Researcher: The target is a DUF5666 domain-containing protein from Chloroflexota, possibly just one domain of it: MALILFQFAVLSCAKAMTDSDLGIDRGLVSEVSALSLTTVNWFEIEAEAGTVIRFRAEGSLGEFTPSHLRQHMITGEPVLVSFVIRKGEKIAIEVEDSSLP

The starting nanobody, numbered sequentially along its chain, is: QVQLQESGGGLVQAGGSLRLSCAASGYTSGIKITGWYRQAPGKEREFVAAIFSRDSTVYADSVKGRFTISRDNAKNTVYLQMNSLKPEDTAVYYCAALKVGPTPELYWGQGTQVTVSS

Where does it sit?

Modeller: Mostly on the target's strands, over a hydrophobic patch including L22, I24, L80, V84 and I93, near the charged R26, E94 and E96. Structures and outcomes here are computed rather than measured, so the binding effects may be mistaken. Each candidate is compared with the reference, the best design so far.

Researcher: What about V58L in CDR2 with V100Y in CDR3?

Modeller: The pair is predicted to be harmless. Binder Y100 reaches the target's I24 and R26 as well as L80, while binder L58 keeps target V84 but loses I93. Gains and losses may cancel, and the reference stays.

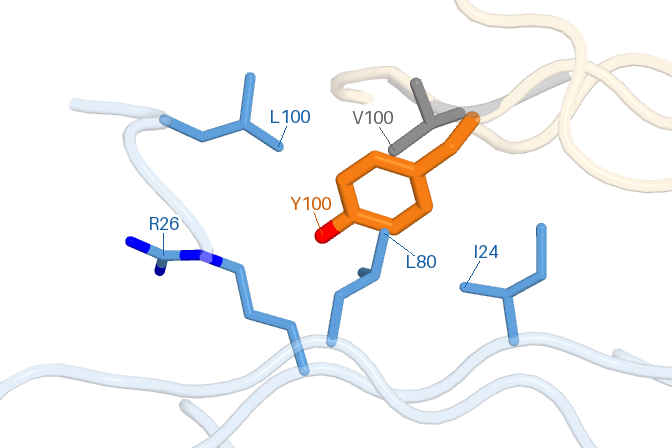
V100Y beside target I24, R26 and L80, with the old side chain gray, the new one orange and target residues blue. In every panel, a dashed line is a polar contact in that particular model; only those that persist from model to model count as bonds in the text.

Researcher: And V58L with A50V, also in CDR2?

Modeller: This candidate is predicted to bind worse. Binder V50 lies against target L22, as alanine does, and L58 again loses target I93. The pose shifts, taking binder I33 off L22. Since V58L is tolerated in the previous pairing, crowding at position 50 is a plausible cause.

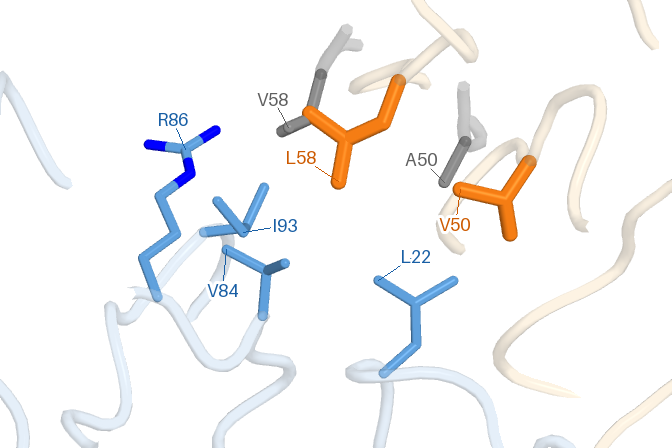
V58L and A50V with target L22, V84 and I93.

Researcher: What do F52V and R54N do in CDR2?

Modeller: They are predicted to impair binding severely, and no reliable pose emerges. In the reference, binder F52 covers target S82, F83, I93 and E94, while binder R54 hydrogen-bonds to E94 through its backbone. Valine probably cannot fill the ring's space, though either edit could contribute.

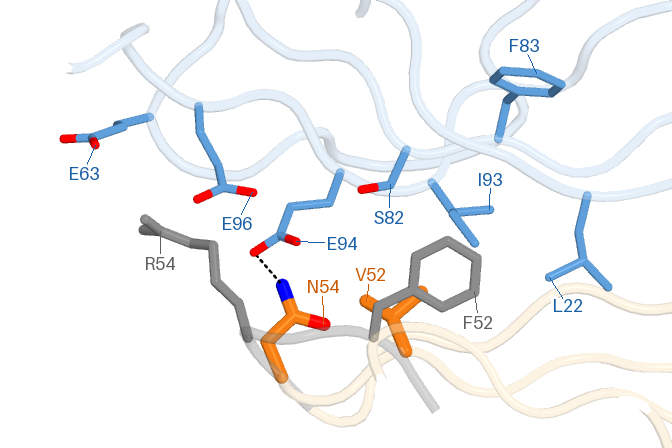
F52V and R54N with target S82, F83, I93 and E94.

Researcher: How about S53F with Y59L, in the same loop?

Modeller: Predicted binding is about unchanged, so the reference stands. Binder F53 gives up serine's side-chain hydrogen bond to target E94 but keeps the backbone one, suggesting the hydroxyl is dispensable. Binder Y59 only grazes target R86, and leucine makes no lasting contact.

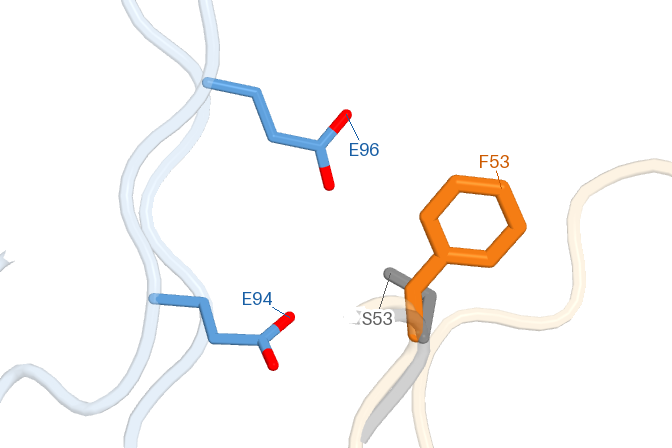
S53F near target E94 and E96.

Researcher: And S53G with G101V in CDR3?

Modeller: That is a poorer predicted binder. Binder G53 also keeps only the backbone bond to target E94, and neither residue at binder position 101 steadily touches the target. Elsewhere, binder V100 leaves target L80, and binder K64 nears the like-charged target R86. Removing or adding a glycine may alter loop shape.

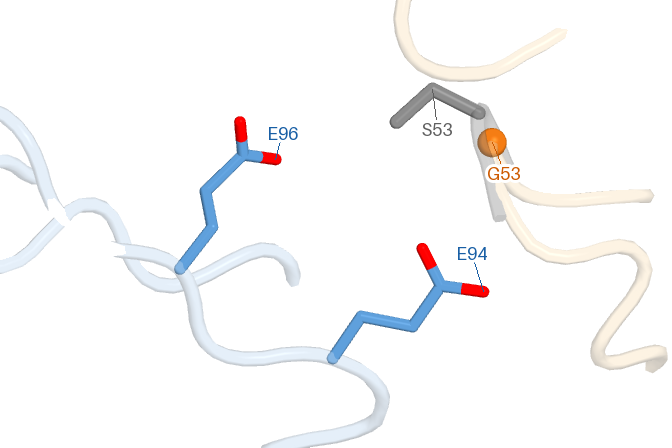
S53G near target E94 and E96.

Researcher: What happens with K32Y and I33T in CDR1?

Modeller: They are predicted to be very harmful, leaving the pose uncertain. In the reference, binder K32 rests on target I24 and L80 and forms a salt bridge with E96, while binder I33 touches target L22. Losing a charge pair and making a hydrophobic contact more polar could both matter.

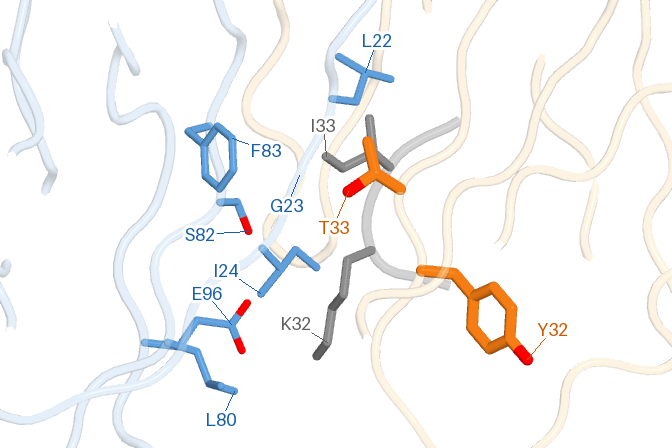
I33T and K32Y with target L22, I24, L80 and E96.

Researcher: What of F52V with V100A?

Modeller: This candidate is predicted to bind far worse, again without a dependable pose. Both edits shrink side chains that meet the target, binder F52 at I93 and its neighbours and binder V100 at L80. F52V is common to two such results, making it the likelier cause.

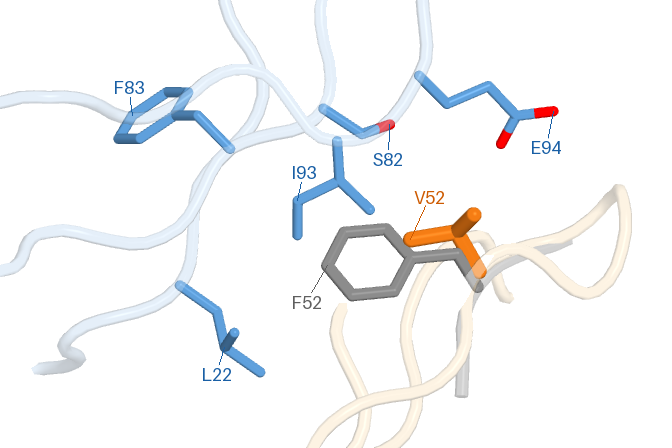
F52V with target S82, F83, I93 and E94.

Researcher: And I33V with F52L?

Modeller: It is a much poorer predicted binder, with no trustworthy placement. Both edits stay hydrophobic but remove bulk, over target L22 and around target I93 respectively. Shape may therefore matter as well as greasiness.

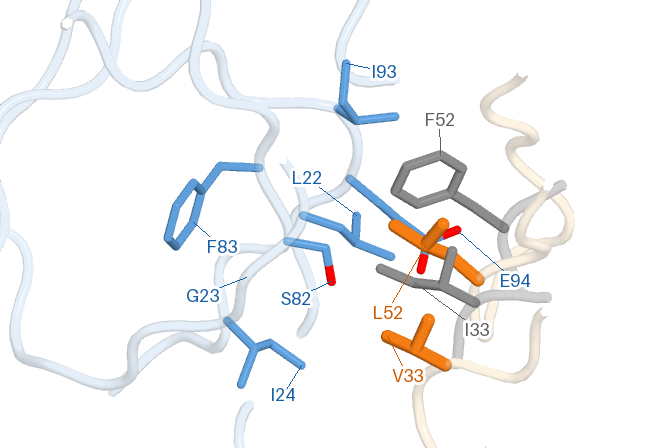
F52L and I33V with target L22, S82, F83 and I93.

Researcher: What about R54L and D55G in CDR2?

Modeller: They are predicted to improve binding, and this candidate becomes the reference. Binder L54 keeps the backbone bond and packing at target E94 and also leans on E96. Binder D55 only brushes E94, whereas G55 makes a backbone hydrogen bond to it. Binder S53's side chain switches from E94 to E96. Removing an acid beside a glutamate may ease repulsion, and glycine may help the loop turn, but the edits cannot be credited separately.

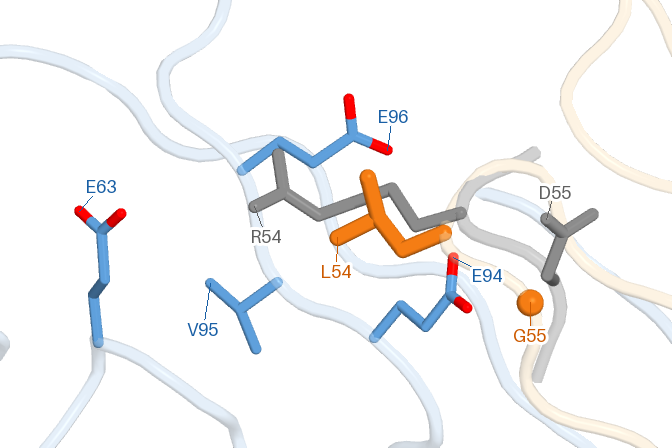
R54L and D55G with target E94, V95 and E96.

Researcher: From there, what do K32R and L54G do?

Modeller: They are predicted to be harmless, and the reference is kept. Binder R32 preserves the salt bridge with target E96, so either positive side chain seems to serve. Binder G54 loses leucine's packing but retains its backbone bond to target E94, while binder S53 loses both its hydrogen bonds.

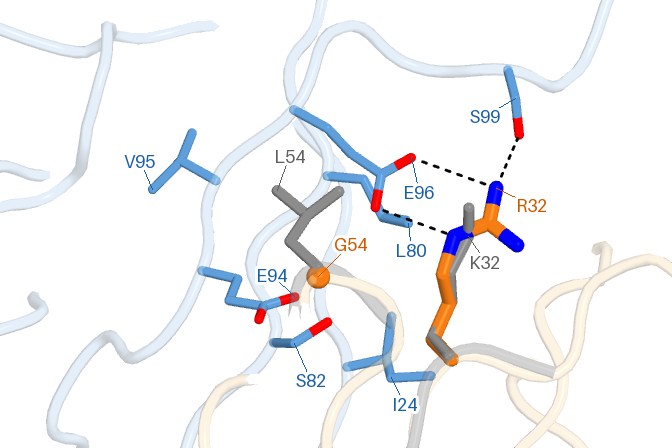
K32R and L54G with target I24, L80, E94 and E96.

Researcher: And F52L with G101L?

Modeller: The pair is predicted to impair binding. Binder L52 keeps target I93 and E94 and picks up L22, but leaves S82 and F83. Binder L101 gains a contact with target S99. The pose shifts, and framework residues Y37 and F47 lose contacts with target L22 and D21 respectively. Leucine may seat the nanobody less well than the ring.

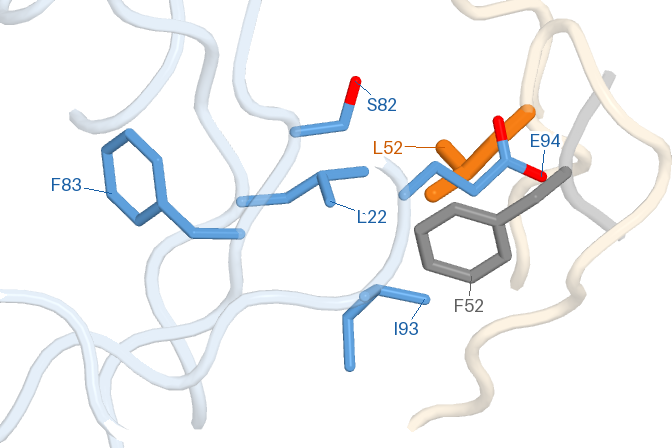
F52L with target L22, S82, F83 and I93.

Researcher: What about L54G with V100A?

Modeller: Predicted binding holds about level, and the reference stays. Binder G54 again keeps its backbone bond to target E94, with S53's bonds lost. Binder A100 only skims target I24 and L80, where valine packs against target L80 and L100. Neither larger side chain appears essential, which points further to F52V in the earlier pairing with V100A.

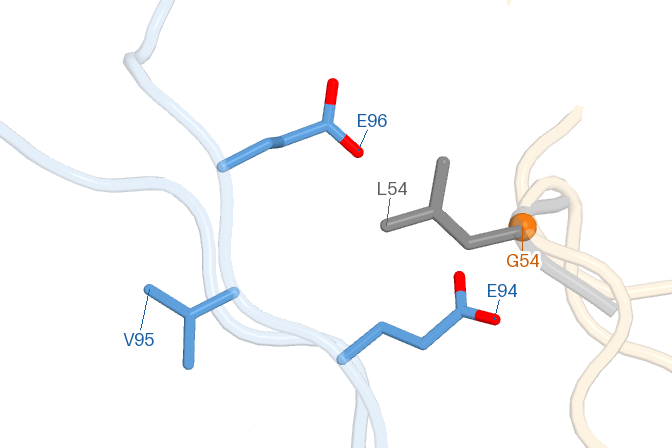
L54G with target E94, V95 and E96.

Researcher: And S53A with V100N?

Modeller: This candidate is predicted to bind better and becomes the reference. Binder A53 drops the bond to target E96 but holds the backbone bond to E94. Binder N100 packs against target I24 and L80 and hydrogen-bonds to R26, which binder G101's backbone now engages too. Binder I33 adds target G23 and I24. An amide plausibly suits this boundary between hydrophobic surface and arginine, although S53A may share the credit.

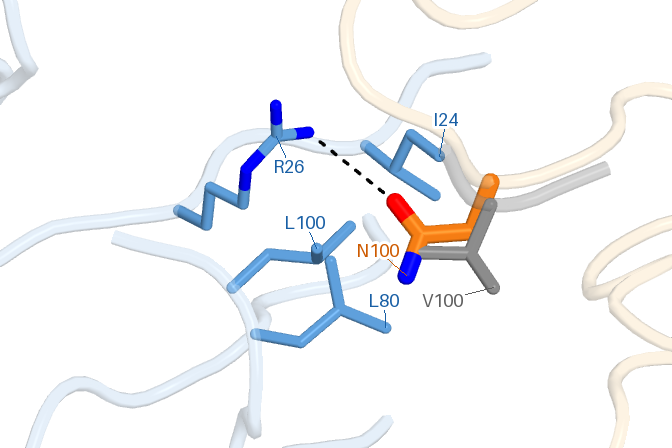
V100N with target I24, R26 and L80.

Researcher: What do G101D and P104I do in CDR3?

Modeller: They are predicted to be harmful. Binder D101 loses glycine's backbone bond to target R26 and forms no salt bridge in its place. Binder I104 touches target I24 as proline does, but binder N100 comes off I24. Glycine and proline may together set the loop's shape.

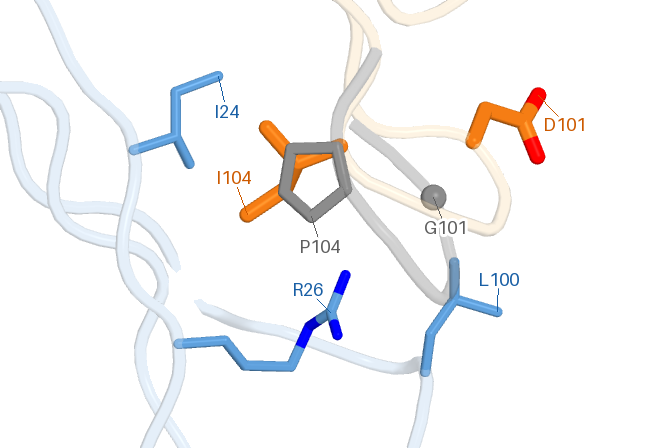
P104I and G101D with target I24 and R26.

Researcher: How about F52W with G101L?

Modeller: That is predicted to bind far worse. Binder W52 adds target L22 and V84 and a hydrogen bond to S82, but binder L101 loses the backbone bond to target R26. Binder I33 leaves target G23 and I24, and binder V58 leaves V84. The larger ring may displace its neighbours, though G101L could also be responsible.

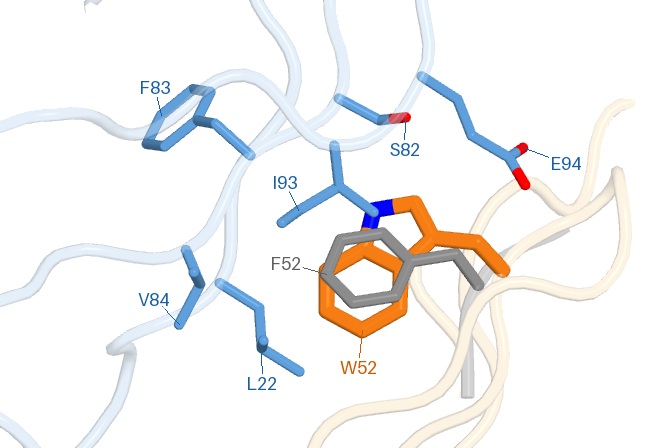
F52W with target L22, S82, V84 and I93.

Researcher: And K32N with V58I?

Modeller: The result is a poorer predicted binder. Binder N32 replaces the salt bridge to target E96 with a neutral hydrogen bond and no longer reaches L80. Binder I58 keeps target V84 but trades I93 for L22. Given that arginine is tolerated at 32, the missing charge is a reasonable suspect.

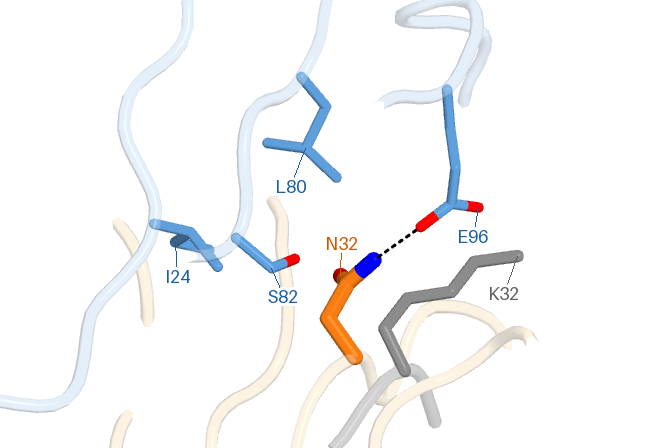
K32N with target I24, L80 and E96.

Researcher: What about A50L with L98Y in CDR3?

Modeller: They are predicted to impair binding. Binder L50 still meets target L22, and binder Y98 adds L22 to leucine's contacts with G23 and I24. However, binder I33 loses those two residues and binder F47 loses L22, suggesting that extra bulk crowds out existing packing.

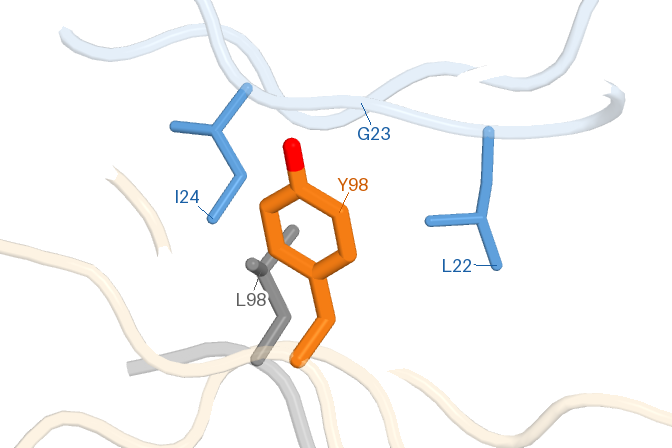
L98Y with target L22, G23 and I24.

Researcher: Which design comes out best overall?

Modeller: The one carrying S53A, R54L, D55G and V100N. It is predicted to bind far better than the start, with a confidently modelled interface: QVQLQESGGGLVQAGGSLRLSCAASGYTSGIKITGWYRQAPGKEREFVAAIFALGSTVYADSVKGRFTISRDNAKNTVYLQMNSLKPEDTAVYYCAALKNGPTPELYWGQGTQVTVSS

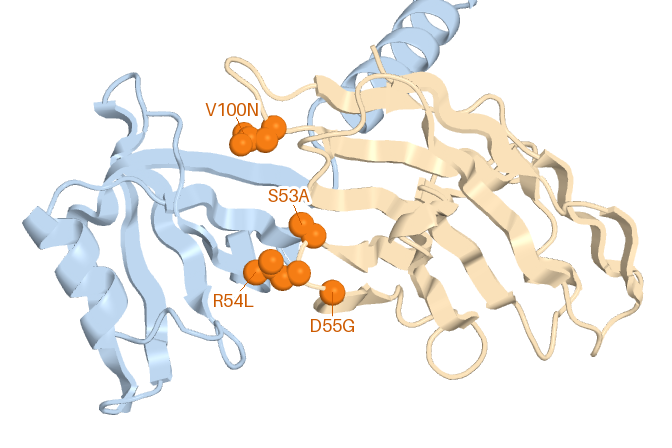
The whole final complex, with the target pale blue, the binder pale orange and side chains that differ from the start as orange spheres.

Researcher: What does this target want from a binder?

Modeller: The predictions favor phenylalanine at binder position 52, over target S82, I93 and E94, and a long, positive side chain at 32 for target E96. Binder residues 53 to 56 hold target E94 through backbone hydrogen bonds, with glycine favored at 55 and latitude in the side chains at 53 and 54. In CDR3, they favor N100 and G101, which join P102's backbone in bonding to target R26. Binder I33, F47, A50, V58, L98 and P104 supply fitted hydrophobic packing across target L22, I24, V84 and I93.

Because the edits come in pairs, individual blame is inferred. Still, the predictions argue against resizing F52, removing the charge at 32, replacing G101 or enlarging A50 beside target L22.